A nanobody against a Bacteriovoracales endonuclease

The surface that this nanobody covers on its target, an endonuclease from Bacteriovoracales, has two adjoining parts: a helix bearing charged and nonpolar side chains, and a stretch of strand that offers both side chains and backbone groups. All structures and outcomes described here come from computation, and no affinity has been measured.

Target sequence: MNWYVYVILTTKGKLYTGISTDPERRFVEHLCDSKKGAKYFRTDSPVMIVHLEEFETMSEALKREIAIKKWPASKKRGLIPPEIN

Starting nanobody: QVQLVESGGGLVQAGGSLRLSCAASGFTVGSSSLWWYRQAPGKEREWVAAISSSSGRTWYADSVKGRFTISRDNAKNTVYLQMNSLKPEDTAVYYCNVLLYGPGEPSQNYWGQGTQVTVSA

The two are predicted to dock like this:
């Protein structure tokens, strides 16, 4: 069972960082299920996942999540790849 | 080079059906999560459906549950969106999307050019 760190681009243009074993399920919970989704998404909606990293353990994913959350916004925005036309 | 090409859009009466295709090249659909989005004129792009790489599970926006089905054909490297019981509010350009990532590589979203779906009353 793998763990993922994910970053979600939101409707308000913010970047939300979390971890999960199933990033697709977690995205849907954030969008569609106010009881299971993060409280943040009560006032801002997820648009798409823009970053994903895979780890073998929850501990590794948690450490990475903490590190990403401490980054300044400019560094975190560097995780979003440029649009491809 | 990674490419996604949508097809199968068109004009259909309300209550009708369409099947969209997303043909992929440059990566394997069976090992990647693929997403369908749509964008109506003057609106933001919104998520419609997803199929997970890790489990093959499918997910749907509430507005399309029970009417739309996402699937994939690994032999054809193609993902489909079967759209039944279409409504005028389903009118939009439909896009498929993949997020590719790997160790030491920045994550990258790829989009197709989109396919127009128009549902007349």

Residues are numbered sequentially along each chain, not by an antibody scheme. At the outset, the binder's Trp35, Trp47 and Trp59 lie against the target helix around Glu24, Phe27 and Val28, while its CDR3 loop follows the target strand from Met48 to Leu52. Each mutant carries substitutions in the binder and is compared with the baseline, the best design so far.

The first mutant combines S52N and S54F in CDR2 with Y101I in CDR3. Ser52 grazes target Glu24, Ser54 has no stable contact, and Tyr101 rests on target Tyr4 and Leu52. Binding is predicted to be much weaker. Asn52 gains a hydrogen bond to Glu24, Phe54 brushes Tyr4, and Ile101 keeps the tyrosine's partners, so the contacts do not explain the loss.

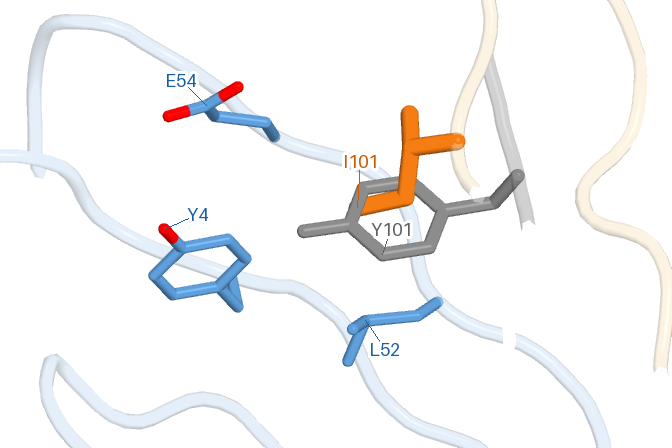
Y101I beside target Tyr4, Leu52 and Glu54, with the old side chain gray, the new one orange and the target blue. Throughout, dashed lines are the polar contacts of just the one model drawn; the discussion ignores those that don't recur across predictions.

Y101K alone replaces the same ring on target Tyr4 and Leu52. It is predicted to be strongly deleterious. Lys101 loses Tyr4 and scarcely reaches Leu52, suggesting that this patch needs a broad aromatic face that a flexible, charged chain cannot supply.

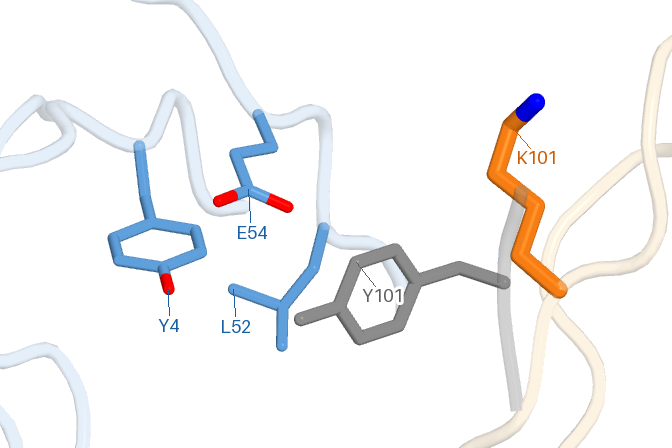
Y101K with target Tyr4, Leu52 and Glu54.

L99V shortens a CDR3 side chain that spans target Ile49, Val50, His51 and Leu52. This is expected to reduce affinity greatly. Val99 retains only Leu52, and binder Asn109 leaves target Met48, despite small gains elsewhere in the loop. Leucine's reach and shape probably let it fill the space against the strand.

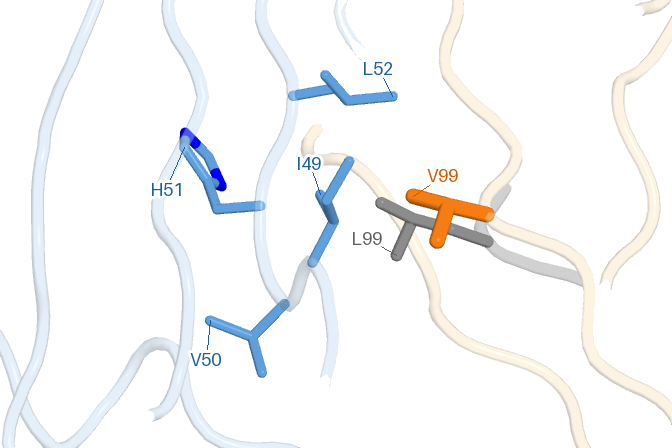
L99V with target Ile49 through Leu52.

The next mutant joins S53N, S54K, L99I and S107A. Ser53 skims target Glu24, Ser54 is free, Leu99 covers the strand, and Ser107 hydrogen-bonds to target His51 and the Leu52 backbone. The mutant is far inferior by the score. Asn53 and Lys54 add little, Ile99 loses Leu52, and Ala107, lacking a hydroxyl, only rests on His51. Other backbone hydrogen bonds are exchanged, so a poorer fit along the strand is plausible, though no single substitution can be blamed.

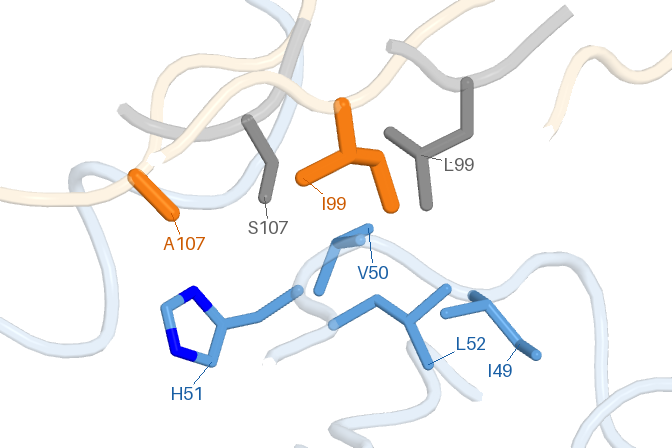
L99I and S107A with target Ile49 through Leu52.

S32Y enlarges a CDR1 residue that has no lasting contact with the target. It is predicted to be beneficial and enters the baseline. Tyr32 makes no lasting contact either, so any effect is presumably indirect.

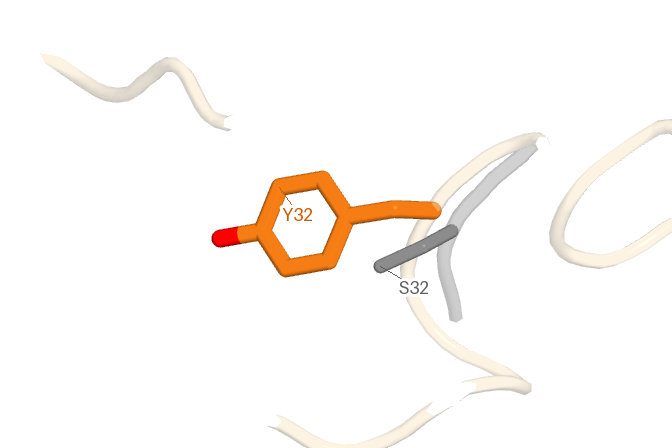
S32Y, with no target residue near enough to draw.

S33T, N97L and Y101R come next. Ser33 hydrogen-bonds to target Glu24, Asn97 grazes target Met48, and Tyr101 lies on target Tyr4 and Leu52. Together they are predicted to weaken binding severely, and the model cannot place the binder reliably. Losing the ring may suffice, as it did with lysine, but the other substitutions could contribute.

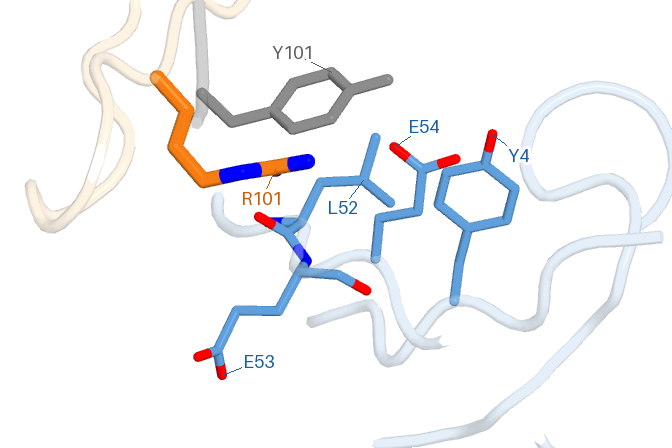
Y101R laid onto the earlier design's pose, with target Tyr4, Leu52, Glu53 and Glu54.

S53R and S55D in CDR2 and P103L in CDR3 alter residues that do not engage the target steadily in this baseline. The mutant is predicted to bind more tightly, and all three are carried forward. Arg53 forms a salt bridge with target Glu24 and a hydrogen bond with Tyr4, Leu103 lies across target Glu54, Phe55 and Glu56, and Asp55 remains free. Binder Gly104 now pairs with the backbone of target Glu54, although Ser107 and Asn109 each give up hydrogen bonding. Charge complementarity and longer coverage of the strand are both likely contributors.

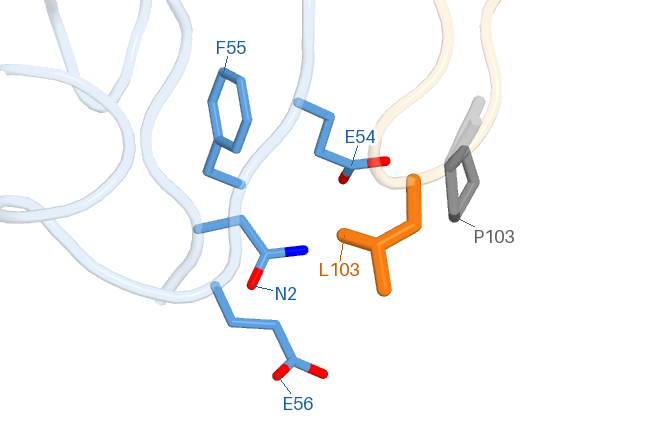
P103L with target Asn2, Glu54, Phe55 and Glu56, the old binder laid onto the new pose.

R53D, L99I and S107K change the arginine bridging to target Glu24, the leucine on target Ile49 through His51, and the serine bonded to the target Leu52 backbone. A large reduction in affinity is expected. Asp53 loses the salt bridge and brings like charge near Glu24, Ile99 shifts to Ile49 and Leu52, and Lys107 merely leans on His51. Binder Gly104 also loses its backbone pairing, so both parts of the interface seem to suffer.

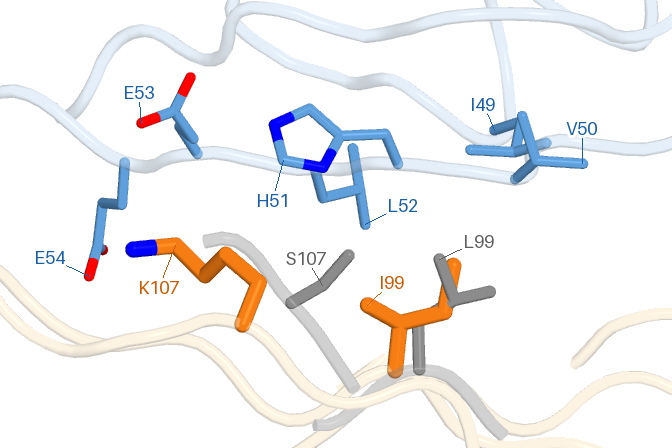
L99I and S107K with target Ile49 through Glu54.

E105R reverses the charge of a CDR3 residue that just brushes target Leu52 and Glu53. It is predicted to be neutral and is not kept. Arg105 finds no stable partner, which may be why the nearby acidic residues bring no benefit.

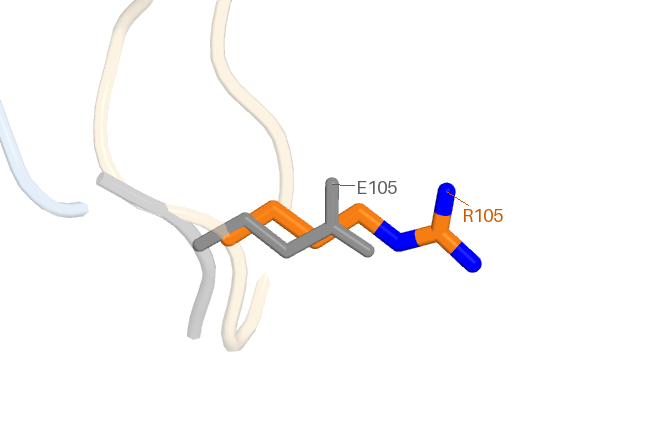
E105R, with no target residue within drawing range.

Y101H, L103R and P106E all fall in CDR3, where Tyr101 touches target Tyr4, Leu52 and Glu54, Leu103 covers target Glu54 through Glu56, and Pro106 meets target Glu53. The mutant is predicted to bind more weakly. His101 keeps only Leu52, Arg103 keeps only Glu56, now with a salt bridge, and Glu106 disengages. The new ion pair apparently cannot repay the lost packing and the backbone pairing lost at binder Gly104 and Ser107.

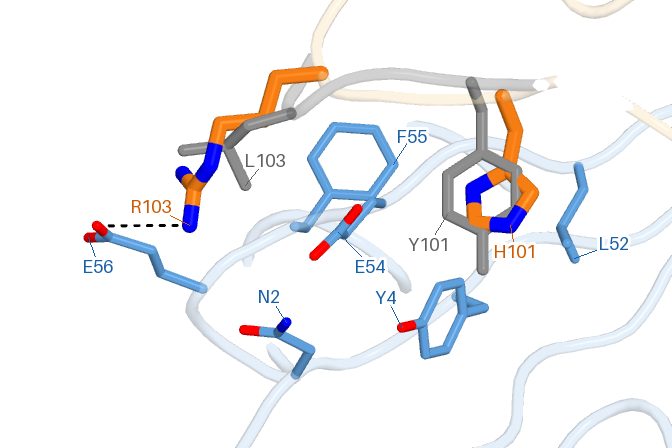
L103R and Y101H with target Tyr4, Leu52, Phe55 and Glu56.

In W35E, R53T and P106L, the outgoing residues are the CDR1 tryptophan on target Glu24, Phe27 and Ile49, the arginine paired with Glu24, and the proline on target Glu53. The set is predicted to be highly deleterious, with no dependable binding geometry. A carboxylate is probably ill suited to nonpolar residues flanked by an acid, and threonine cannot maintain a salt bridge.

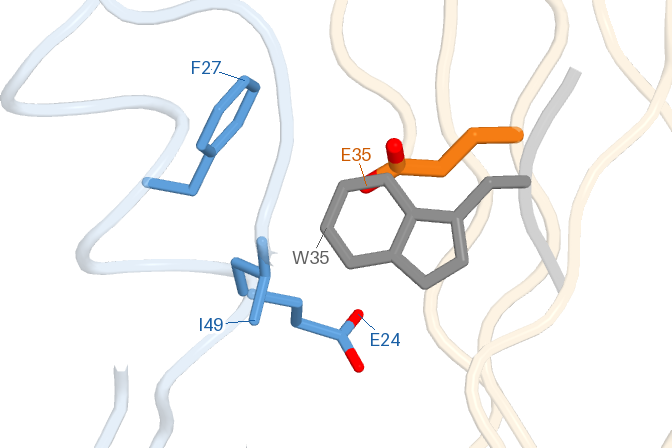
W35E with target Glu24, Phe27 and Ile49.

S54G removes a CDR2 side chain that makes no steady target contact. The predicted effect is neutral, and the baseline stands. Gly54 is equally unengaged, so the serine seems dispensable.

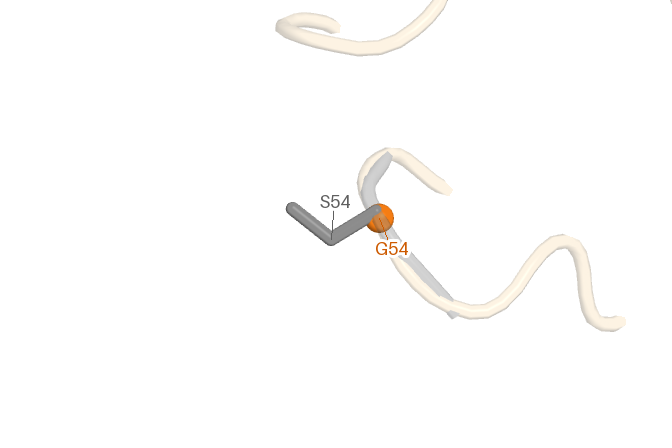
S54G, with no target residue close enough to show.

Another mutant carries R57L, Y101R and N109Y. Arg57 forms a salt bridge with target Asp22, Tyr101 sits on target Tyr4, Leu52 and Glu54, and Asn109 lightly touches target Ile49, Val50 and Pro81. Affinity is expected to fall sharply, and the binder's placement becomes uncertain. Removing an ion pair and the aromatic ring at once could account for this.

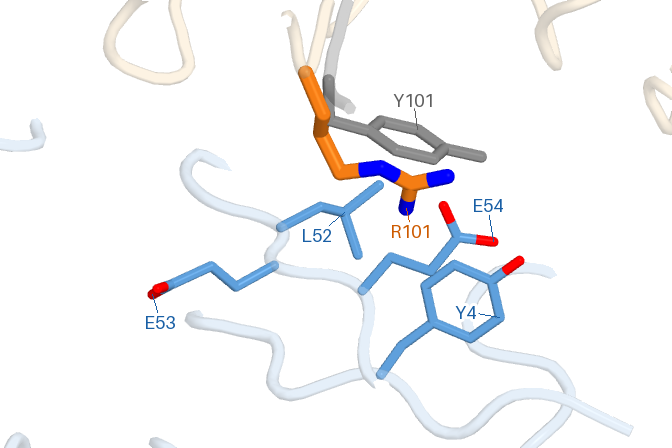
Y101R superposed on the earlier design's pose, with target Tyr4 and Leu52 through Glu54.

W59F, G104Y, S107R and N109D are tested together. Trp59 lies on target Glu24, Arg25 and Val28, Gly104 and Ser107 pair with the backbone of target Glu54 and Leu52, and Asn109 makes only glancing contacts. The result is much inferior by the score. The binder shifts: Phe59 loses Glu24, Tyr104 meets target Pro81, Arg107 and Asp109 have no stable partners, and binder Arg57 approaches the like charge of target Arg25. Bulky side chains may prevent CDR3 from lying close to the strand.

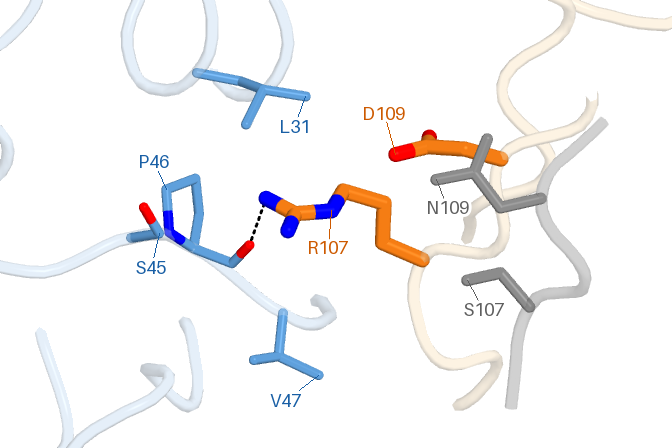
S107R and N109D with target Leu31, Ser45, Pro46 and Val47, the old binder laid onto the new pose.

S33L, R57Y, G102S and G104R replace the partners of target Glu24 and Asp22, a glycine grazing target Glu54, and the glycine paired with its backbone. They are predicted to weaken binding greatly, and no trustworthy complex emerges. Leucine cannot make the serine's hydrogen bond, nor tyrosine the salt bridge, and the loop may need its glycines to bend; these causes cannot be separated.

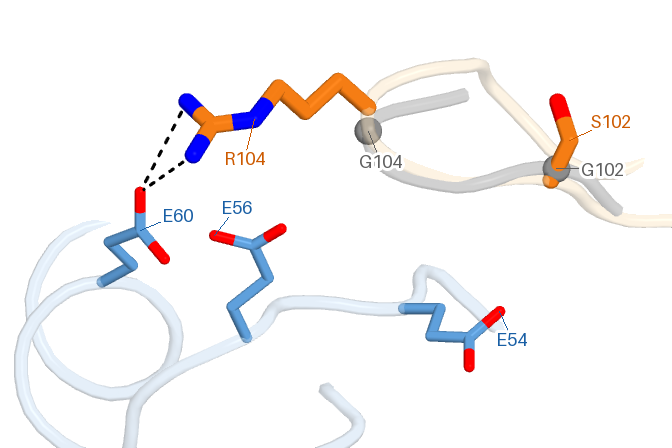
G104R and G102S with target Glu54, Glu56 and Glu60.

G30D, S54G, L100I and E105R change residues with no steady contact, apart from the light touch of Glu105 on target Leu52 and Glu53. The combination is expected to enhance affinity and becomes the baseline. None of the new residues engages the target steadily, and the backbone bond to target Glu54 passes from binder Gly104 to Leu103, which leaves the gain unexplained. Since S54G and E105R were each predicted to be neutral alone, it may arise from G30D, L100I or the combination.

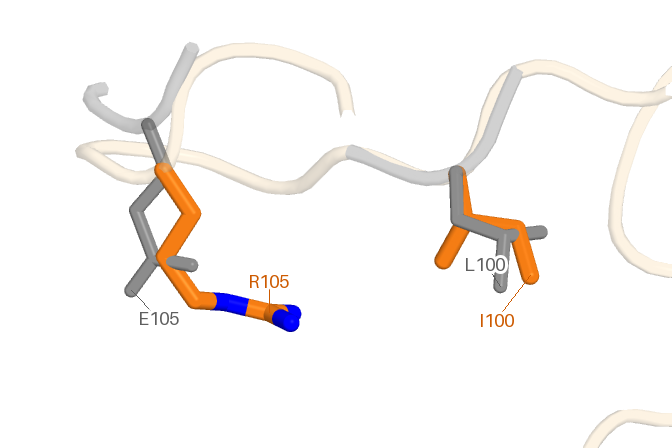
E105R and L100I, with no target residue near enough to draw.

This mutant is the best design overall and is far superior to the start by the score, with a confidently modelled interface. It carries G30D, S32Y, S53R, S54G, S55D, L100I, P103L and E105R.

Final nanobody: QVQLVESGGGLVQAGGSLRLSCAASGFTVDSYSLWWYRQAPGKEREWVAAISRGDGRTWYADSVKGRFTISRDNAKNTVYLQMNSLKPEDTAVYYCNVLIYGLGRPSQNYWGQGTQVTVSA

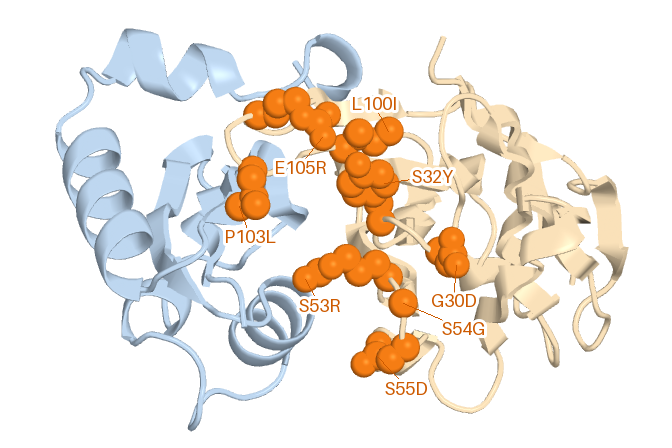
The final complex, with the target pale blue, the binder pale orange and side chains that differ from the start as orange spheres.

Along the target strand, the predictions favor binder Leu99 against Ile49 through Leu52 and binder Tyr101 against Tyr4 and Leu52, the two contacts supported by single substitutions. On evidence from combined changes, they also favor a nonpolar residue at binder position 103, reaching target Phe55, and small residues at 104 and 107 that let the loop hydrogen-bond to the target backbone.

Around the helix, the favored binder keeps tryptophans at 35, 47 and 59 for packing, Ser33 and Arg53 for target Glu24, and Arg57 for target Asp22, although none is tested alone. The predictions argue against β-branched residues at 99, charged or smaller residues at 101, acids facing Glu24, and trading broad packing for an isolated salt bridge.